# Substitutions in a nanobody against a Haloarculaceae Rrf2 regulator

The nanobody covers a two-part surface on an Rrf2 family transcriptional regulator from Haloarculaceae. One part is the N-terminal tail and the start of the helix that follows it. The other is a later helix, polar at first and more hydrophobic toward its end, together with the loop leaving it.

Target sequence: MSSIELTPSQKTILQELINLYRESESAVKGEDIASKVDRNPGTIRNQMQSLKALQLVEGVPGPKGGYKPTATAYDTL

Starting nanobody: DVQLQESGGGLVQAGGSLRLSCAASGSISNFNVLGWWRQAPGKEREFVARISKGGGTLLADSVKGRFTISIDSAENTLALQMNRLKPEDTAVYYCFAVNDNVYWGQGTQVTVSS

Computed backbone of the complex, before any changes:
């Protein structure tokens, strides 16, 4: 099985999602990720669409929702 | 502006094969990853396969051993070879390409009859 090549920005954002998810064990808001990596929330939302397409992130709908990493994400980093 | 266009879908009997192609308006080398998702009627989208710029691949467990993903740099196309097709593979197949953004094709229908 070959690894996936992420951009530096994608790696940073994915790692922070994993860190925040590990701490709370609940879906992570994009704005919380944006704060941690000091990026515009719009940039985070755009990168989450890319990471979802790569099967590294899934969205959790609803007011308690957000993002969570997939099992594949842990194998990628 | 990036545009992706799928082709090669159609009707095939179970056990048969199809080859899907995805043509890009710009150079395929501009993307870090390309791949396929699919959506069957009444179901959520399902990851199928992806291939990275370096050649690494990931296939969903449900298609491993039956599907092969590849890039044809000379033709500037992404391909999905689908063998030993099952009725469960019936879906609209969407190609995608990712750099800092994600781009999607419009989809091509694959129907596998029993």
């Amino acid at each position: 099985m070959s690894s996936i090549e992420l951009t530096p920005s994608q790696k940073t954002i994915l790692q922070e999602l994993i860190n925040l998810y590990r701490e709370s064990e609940s879906a992570v808001k994009g704005e919380d990720i944006a704060s941690k990596v000091d990026r515009n929330p719009g940039t985070i939302r755009n990168q989450m669409q890319s990471l979802k397409a790569l099967q590294l992130v899934e969205g959790v709908p609803g007011p308690k929702g957000g993002y969570k990493p997939t099992a594949t994400a842990y194998d990628t980093l | 502006d990036v545009q992706l266009q799928e082709s090669g879908g159609g009707l095939v009997q179970a056990g048969g094969s199809l080859r899907l192609s995805c043509a890009a308006s710009g150079s395929i080398s501009n993307f870090n990853v390309l791949g396929w998702w699919r959506q069957a009627p009444g179901k959520e989208r399902e990851f199928v396969a992806r291939i990275s710029k370096g050649g690494g691949t990931l296939l969903a467990d449900s298609v491993k051993g039956r599907f092969t993903i590849s890039i044809d740099s000379a033709e500037n196309t992404l391909a999905l070879q689908m063998n030993r097709l099952k009725p469960e593979d019936t879906a609209v197949y969407y190609c995608f390409a990712v750099n800092d953004n994600v781009y999607w094709g419009q989809g091509t229908q694959v129907t596998v009859s029993s």

Residues are numbered sequentially along each chain, not by an antibody scheme. All structures and outcomes here are computed predictions, with no experiment behind them.

At the start, the binder's V33 (CDR1) and R50 (CDR2) rest against target I4 and L54. Its framework residues W37 and W104 meet target A53, while CDR3 reaches target Q10 and the stretch from N46 to L54. Each design below modifies the incumbent, the best design so far, and is compared with it. Substitutions always refer to the binder.

## S52R

S52R scores below the incumbent. The CDR2 serine only grazes target S3, I4 and E5, and with arginine there the complex cannot be modelled reliably. The long side chain may be hard to fit beside the tail, despite the nearby negative charge.

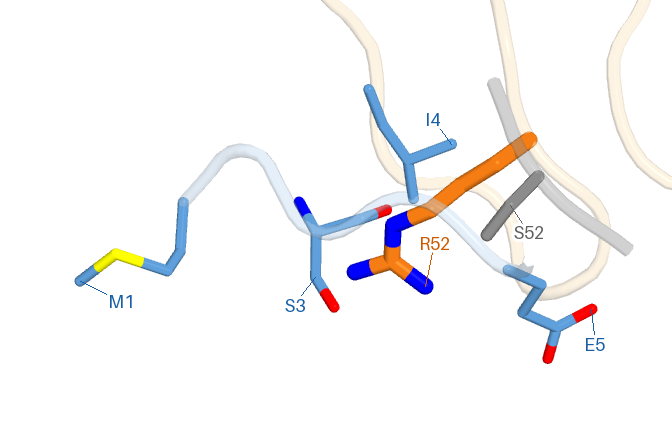
S52R beside target M1, S3, I4 and E5, with the old side chain gray, the new one orange and the target's residues blue. In every panel, a dashed line is a polar contact in that particular model; the description keeps to bonds found in a majority of the models.

## V33I + G56S

The calculation strongly disfavors V33I + G56S. Binder V33 lies against hydrophobic target I4 and L54, and G56 in CDR2 skims target S2 and S3. Both substitutions add bulk, so crowding is plausible, but the variant's placement is too uncertain to tell.

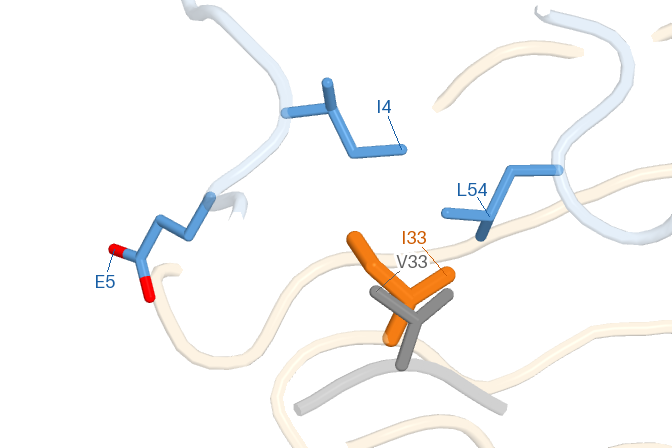
V33I with target I4, E5 and L54.

## F96Y + D100H

F96Y + D100H ranks far worse. In CDR3, F96 covers target A53 and the backbone of D100 hydrogen-bonds to target Q47. The pair adds a hydroxyl near a nonpolar contact and trades an acid for a ring. No dependable binding geometry emerges to show which matters.

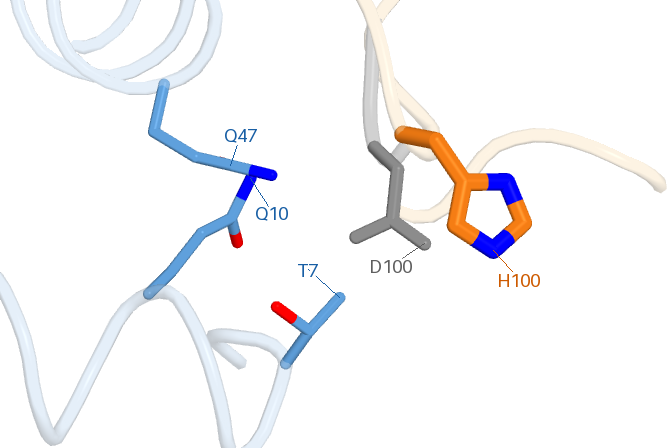
D100H, laid onto the earlier design's pose, with target T7, Q10 and Q47.

## S52L + F96L

S52L + F96L is a much poorer predicted binder. One leucine enlarges the serine beside the target's tail, and the other removes the aromatic ring over target A53. Either could spoil the fit, and again the model cannot place the nanobody with confidence.

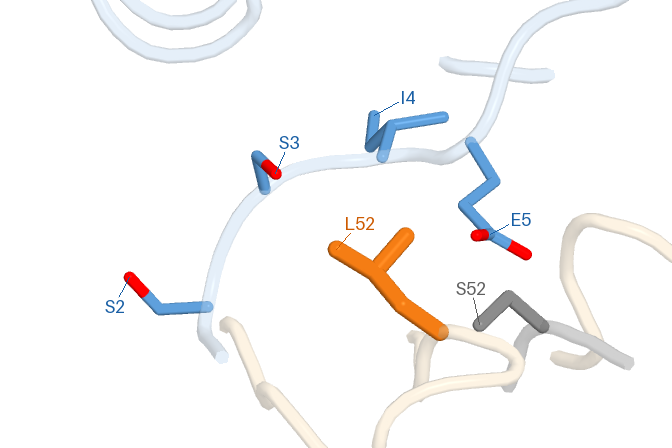
S52L with target S2, S3, I4 and E5.

## G54S

G54S scores above the incumbent and replaces it. This CDR2 glycine brushes target E5, and serine adds only a faint contact with target S3. The contacts explain little, though replacing a flexible glycine may steady the loop.

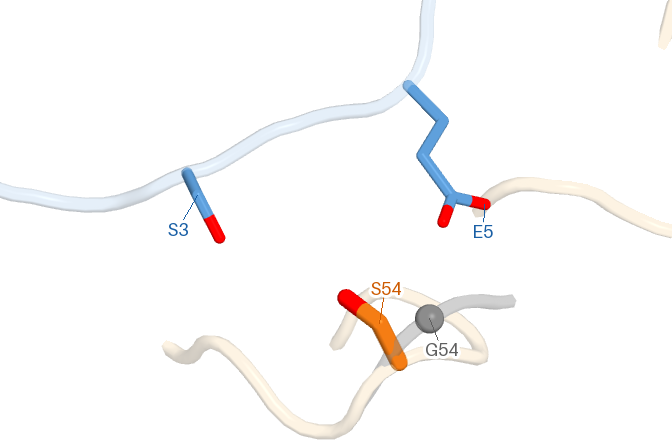
G54S with target S3 and E5.

## L34F + D100T

L34F + D100T is favored by the calculation, and both substitutions carry forward. Position 34 in CDR1 has no persistent target contact before or after. Threonine keeps the backbone hydrogen bond to target Q47 but loses the bond that the incumbent's D100 makes to target T7. These contacts do not account for the gain.

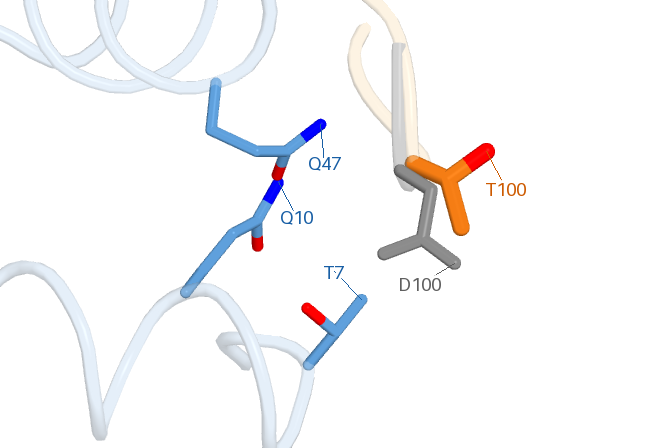
D100T with target T7, Q10 and Q47.

## L58N + T100D

L58N + T100D ranks better and becomes the incumbent. Aspartate restores the hydrogen bond to target T7 and lies against T7 and Q47, while its backbone bond moves from target Q47 to S50. Position 58 in CDR2 stays peripheral, grazing target S3 instead of T72.

Binder W37 and R50 also gain contacts with target Q55, while binder V33, R50 and F96 lose packing against target I4, L54 and A53, respectively. The interface seems to resettle, and neither substitution can take sole credit.

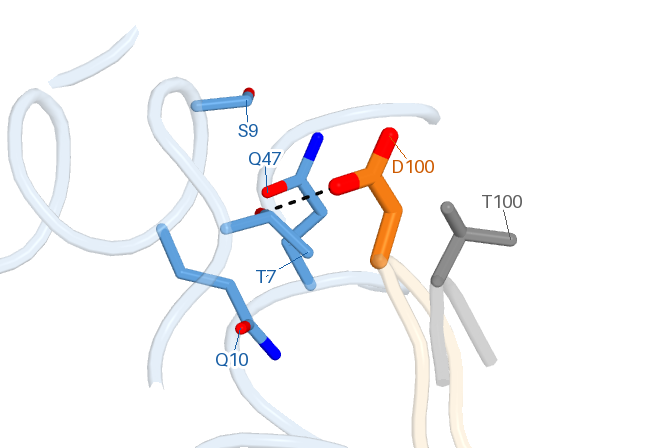
T100D with target T7, S9, Q10 and Q47.

## S54A + D100E

S54A + D100E is a better predicted binder and is kept. Glutamate, one carbon longer than aspartate, hydrogen-bonds to target Q47 as well as T7, suggesting that extra reach suits this polar site. Alanine gives up the hydrogen bond the incumbent's serine makes to target E5, but bonds to it through the backbone and touches target M1. Binder V33 regains target I4 and binder R50 engages target S3, although binder V102 leaves target A53.

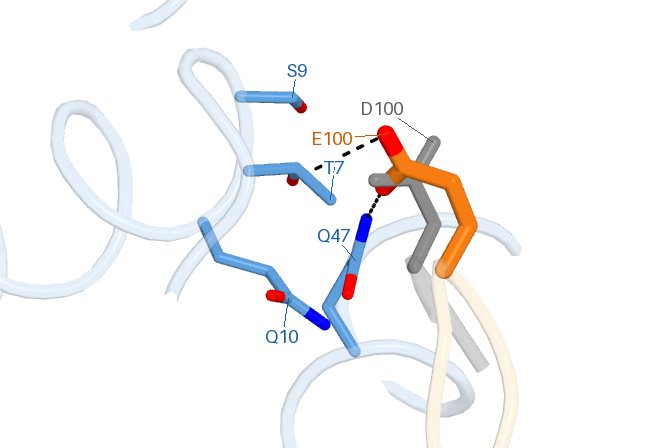
D100E with target T7, S9, Q10 and Q47.

## N58L + E100D

N58L + E100D scores far below the incumbent. Leucine settles against target Q55, but the shorter acid loses its hydrogen bond to target Q47. Binder R50 trades target S3 for L54, and binder W37 loses target Q55. The new nonpolar contacts apparently do not make up for these losses.

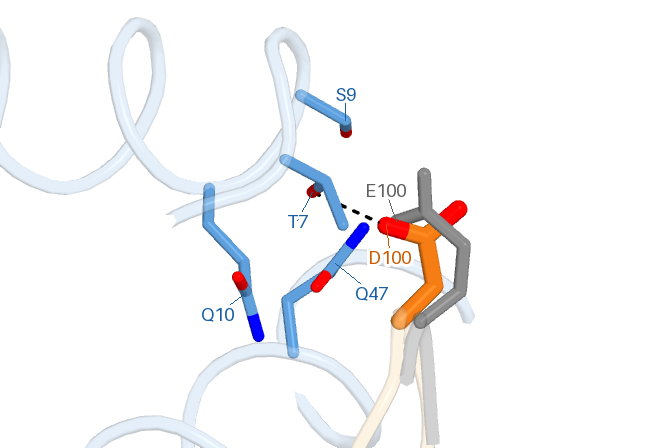
E100D with target T7, S9, Q10 and Q47.

## G56R + E100D

The calculation disfavors G56R + E100D. Like the glycine before it, arginine only skims the target's tail. Aspartate again touches target Q47 at most without hydrogen-bonding to it, and binder V33 and R50 lose target I4 and S3. This fits a preference for glutamate, though arginine may share the blame.

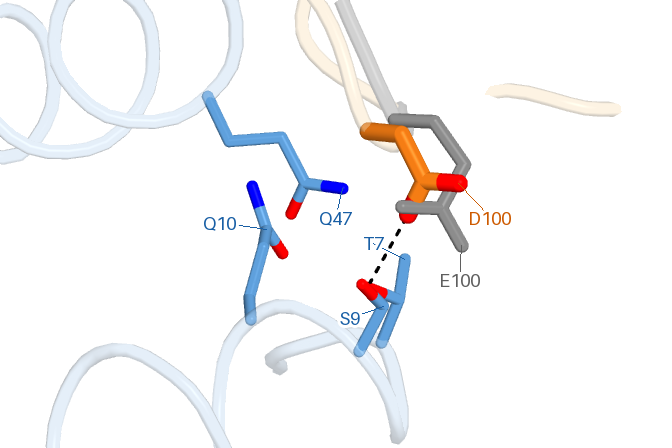
E100D with target T7, S9, Q10 and Q47.

## R50N + A54E

R50N + A54E ranks much worse. The binder's long R50 hydrogen-bonds to target S3 and Q55, linking both parts of the surface, whereas asparagine scarcely reaches target I4 and L54. Binder E54 also brings negative charge close to target E5, a likely repulsion. Binder N32, V33 and S52 all lose contacts with the tail.

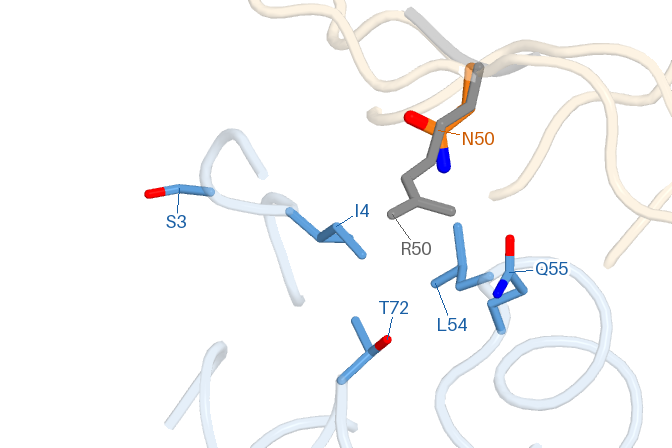
R50N with target S3, I4, L54, Q55 and T72.

## S52R + N58D

S52R + N58D is a far poorer predicted binder. In the incumbent, S52 hydrogen-bonds to the backbone of target S2 and nestles against S3 and E5. Arginine exchanges all this for contact with target I4, while binder D58 makes no lasting contact. Binder V33 and R50 lose target I4 and S3, again suggesting that position 52 has little room.

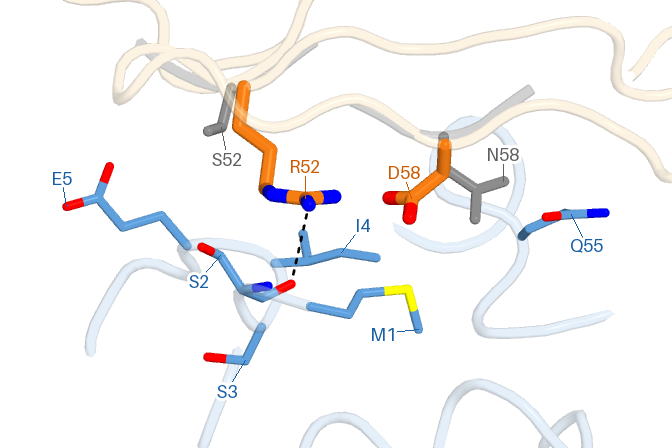
S52R + N58D with target M1, S2, S3, I4, E5 and Q55.

## T57S + F96Q

T57S + F96Q is heavily disfavored by the calculation. Position 57 in CDR2 grazes target S3 with either side chain. Polar glutamine largely withdraws from target A53, and binder W37 loses both its packing and its hydrogen bond there. Despite new hydrogen bonds elsewhere, disruption of the aromatic cluster is the likelier cause.

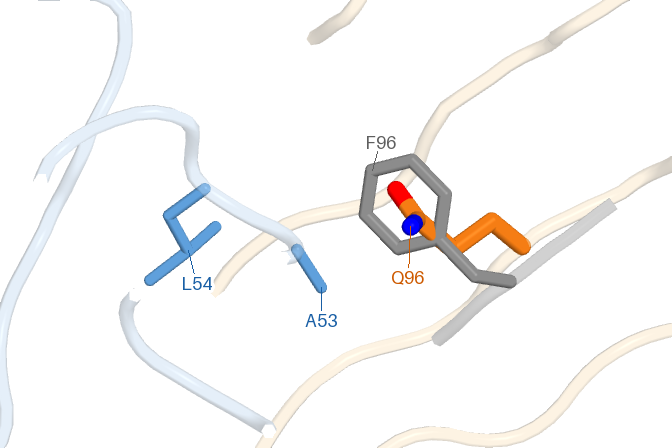
F96Q with target A53 and L54.

## E100K + V102H

E100K + V102H scores well below the incumbent, by a large margin. Lysine reverses the charge facing target T7 and Q47 and cannot accept hydrogen bonds with its side chain. Histidine replaces a compact CDR3 valine lying against target Q49 and S50. The modelled complex is too uncertain to separate these effects.

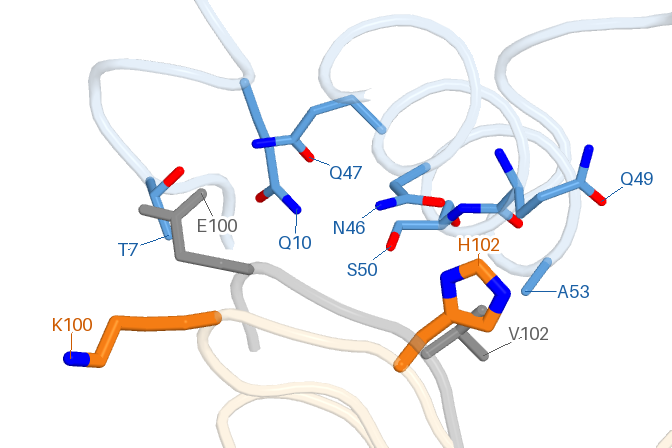
E100K + V102H, laid onto the earlier design's pose, with target T7, Q10, N46, Q47, Q49, S50 and A53.

## A54Y + V102N

A54Y + V102N ranks far worse. Asparagine forms hydrogen bonds with target N46 and S50, but binder E100 loses its bonds to target Q47 and S50. Tyrosine rests on target E5 without alanine's backbone bond or its contact with target M1, and binder S52 releases target S2. New hydrogen bonds may count for little when they displace existing ones.

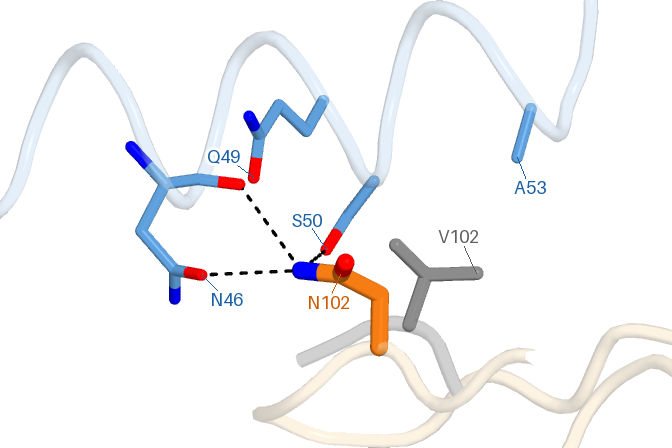
V102N with target N46, Q49, S50 and A53.

## N32S

N32S alone makes a much poorer predicted binder. The CDR1 asparagine lies against target E5, whereas serine hydrogen-bonds to that residue's backbone. Binder N101 and V102 gain contacts along the helix, but binder V33 loses target I4 and binder R50 loses target S3. Asparagine may help hold the tail where those residues can reach it.

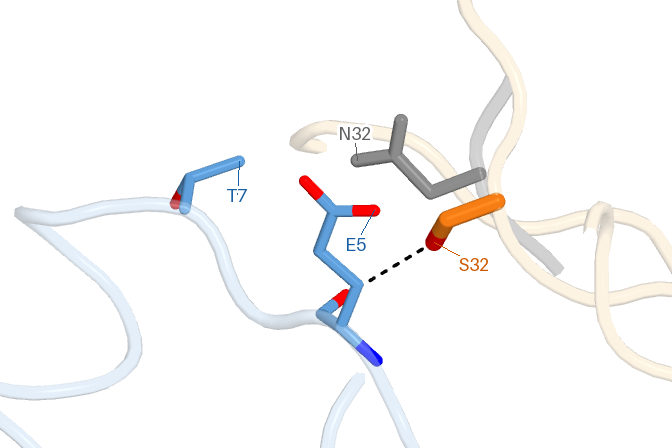
N32S with target E5 and T7.

## A54V + G55T

The calculation strongly disfavors A54V + G55T. Valine touches target E5 but loses the backbone bond and target M1. Threonine presses against target S2 and S3, where the CDR2 glycine only brushed M1. Binder V33 and R50 again lose target I4 and S3, so the branched side chains may nudge the tail aside.

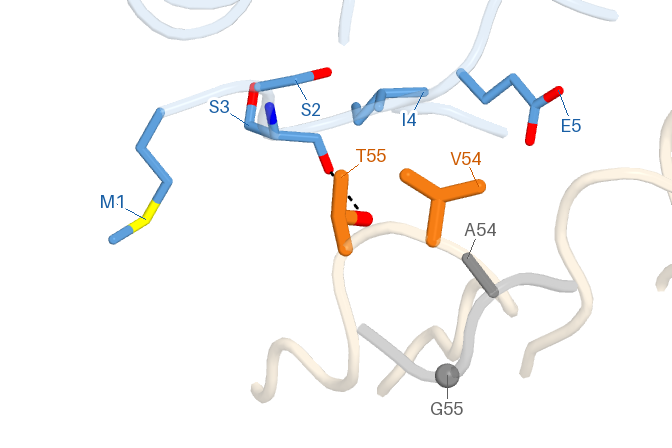
A54V + G55T with target M1, S2, S3, I4 and E5.

## What the target wants from a binder

The best design overall is the one produced by S54A + D100E. It differs from the start by L34F + G54A + L58N + D100E, ranks far better, and has a confidently predicted interface.

Final nanobody: DVQLQESGGGLVQAGGSLRLSCAASGSISNFNVFGWWRQAPGKEREFVARISKAGGTNLADSVKGRFTISIDSAENTLALQMNRLKPEDTAVYYCFAVNENVYWGQGTQVTVSS

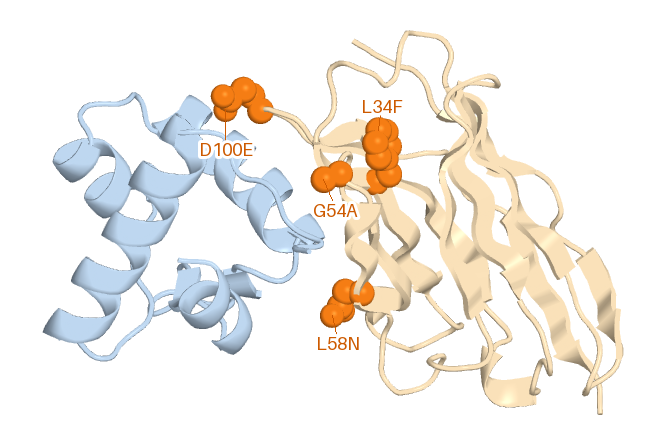
The final complex, with the target pale blue, the binder pale orange and the side chains that differ from the start as orange spheres.

Along the later helix, the predictions favor nonpolar cover: binder W37, F96 and W104 around target A53, binder V33 and V98 against target L54, and binder V102 beside target Q49 and S50. Among the residues tried at binder position 100, they favor glutamate, which hydrogen-bonds to both target T7 and Q47.

At the tail, they favor the binder's long R50 bridging target S3 and Q55, its N32 against target E5, and small CDR2 residues: S52, A54 and glycines at 55 and 56. Binder F34 and N58 belong to improved designs, but their individual value is unresolved.

The predictions argue against bulk beside the tail, an acid next to target E5, replacing binder F96, and new contacts that come at the cost of those with target S3 and I4. Most of this evidence comes from paired substitutions, so it is firmer for the overall pattern than for any single position.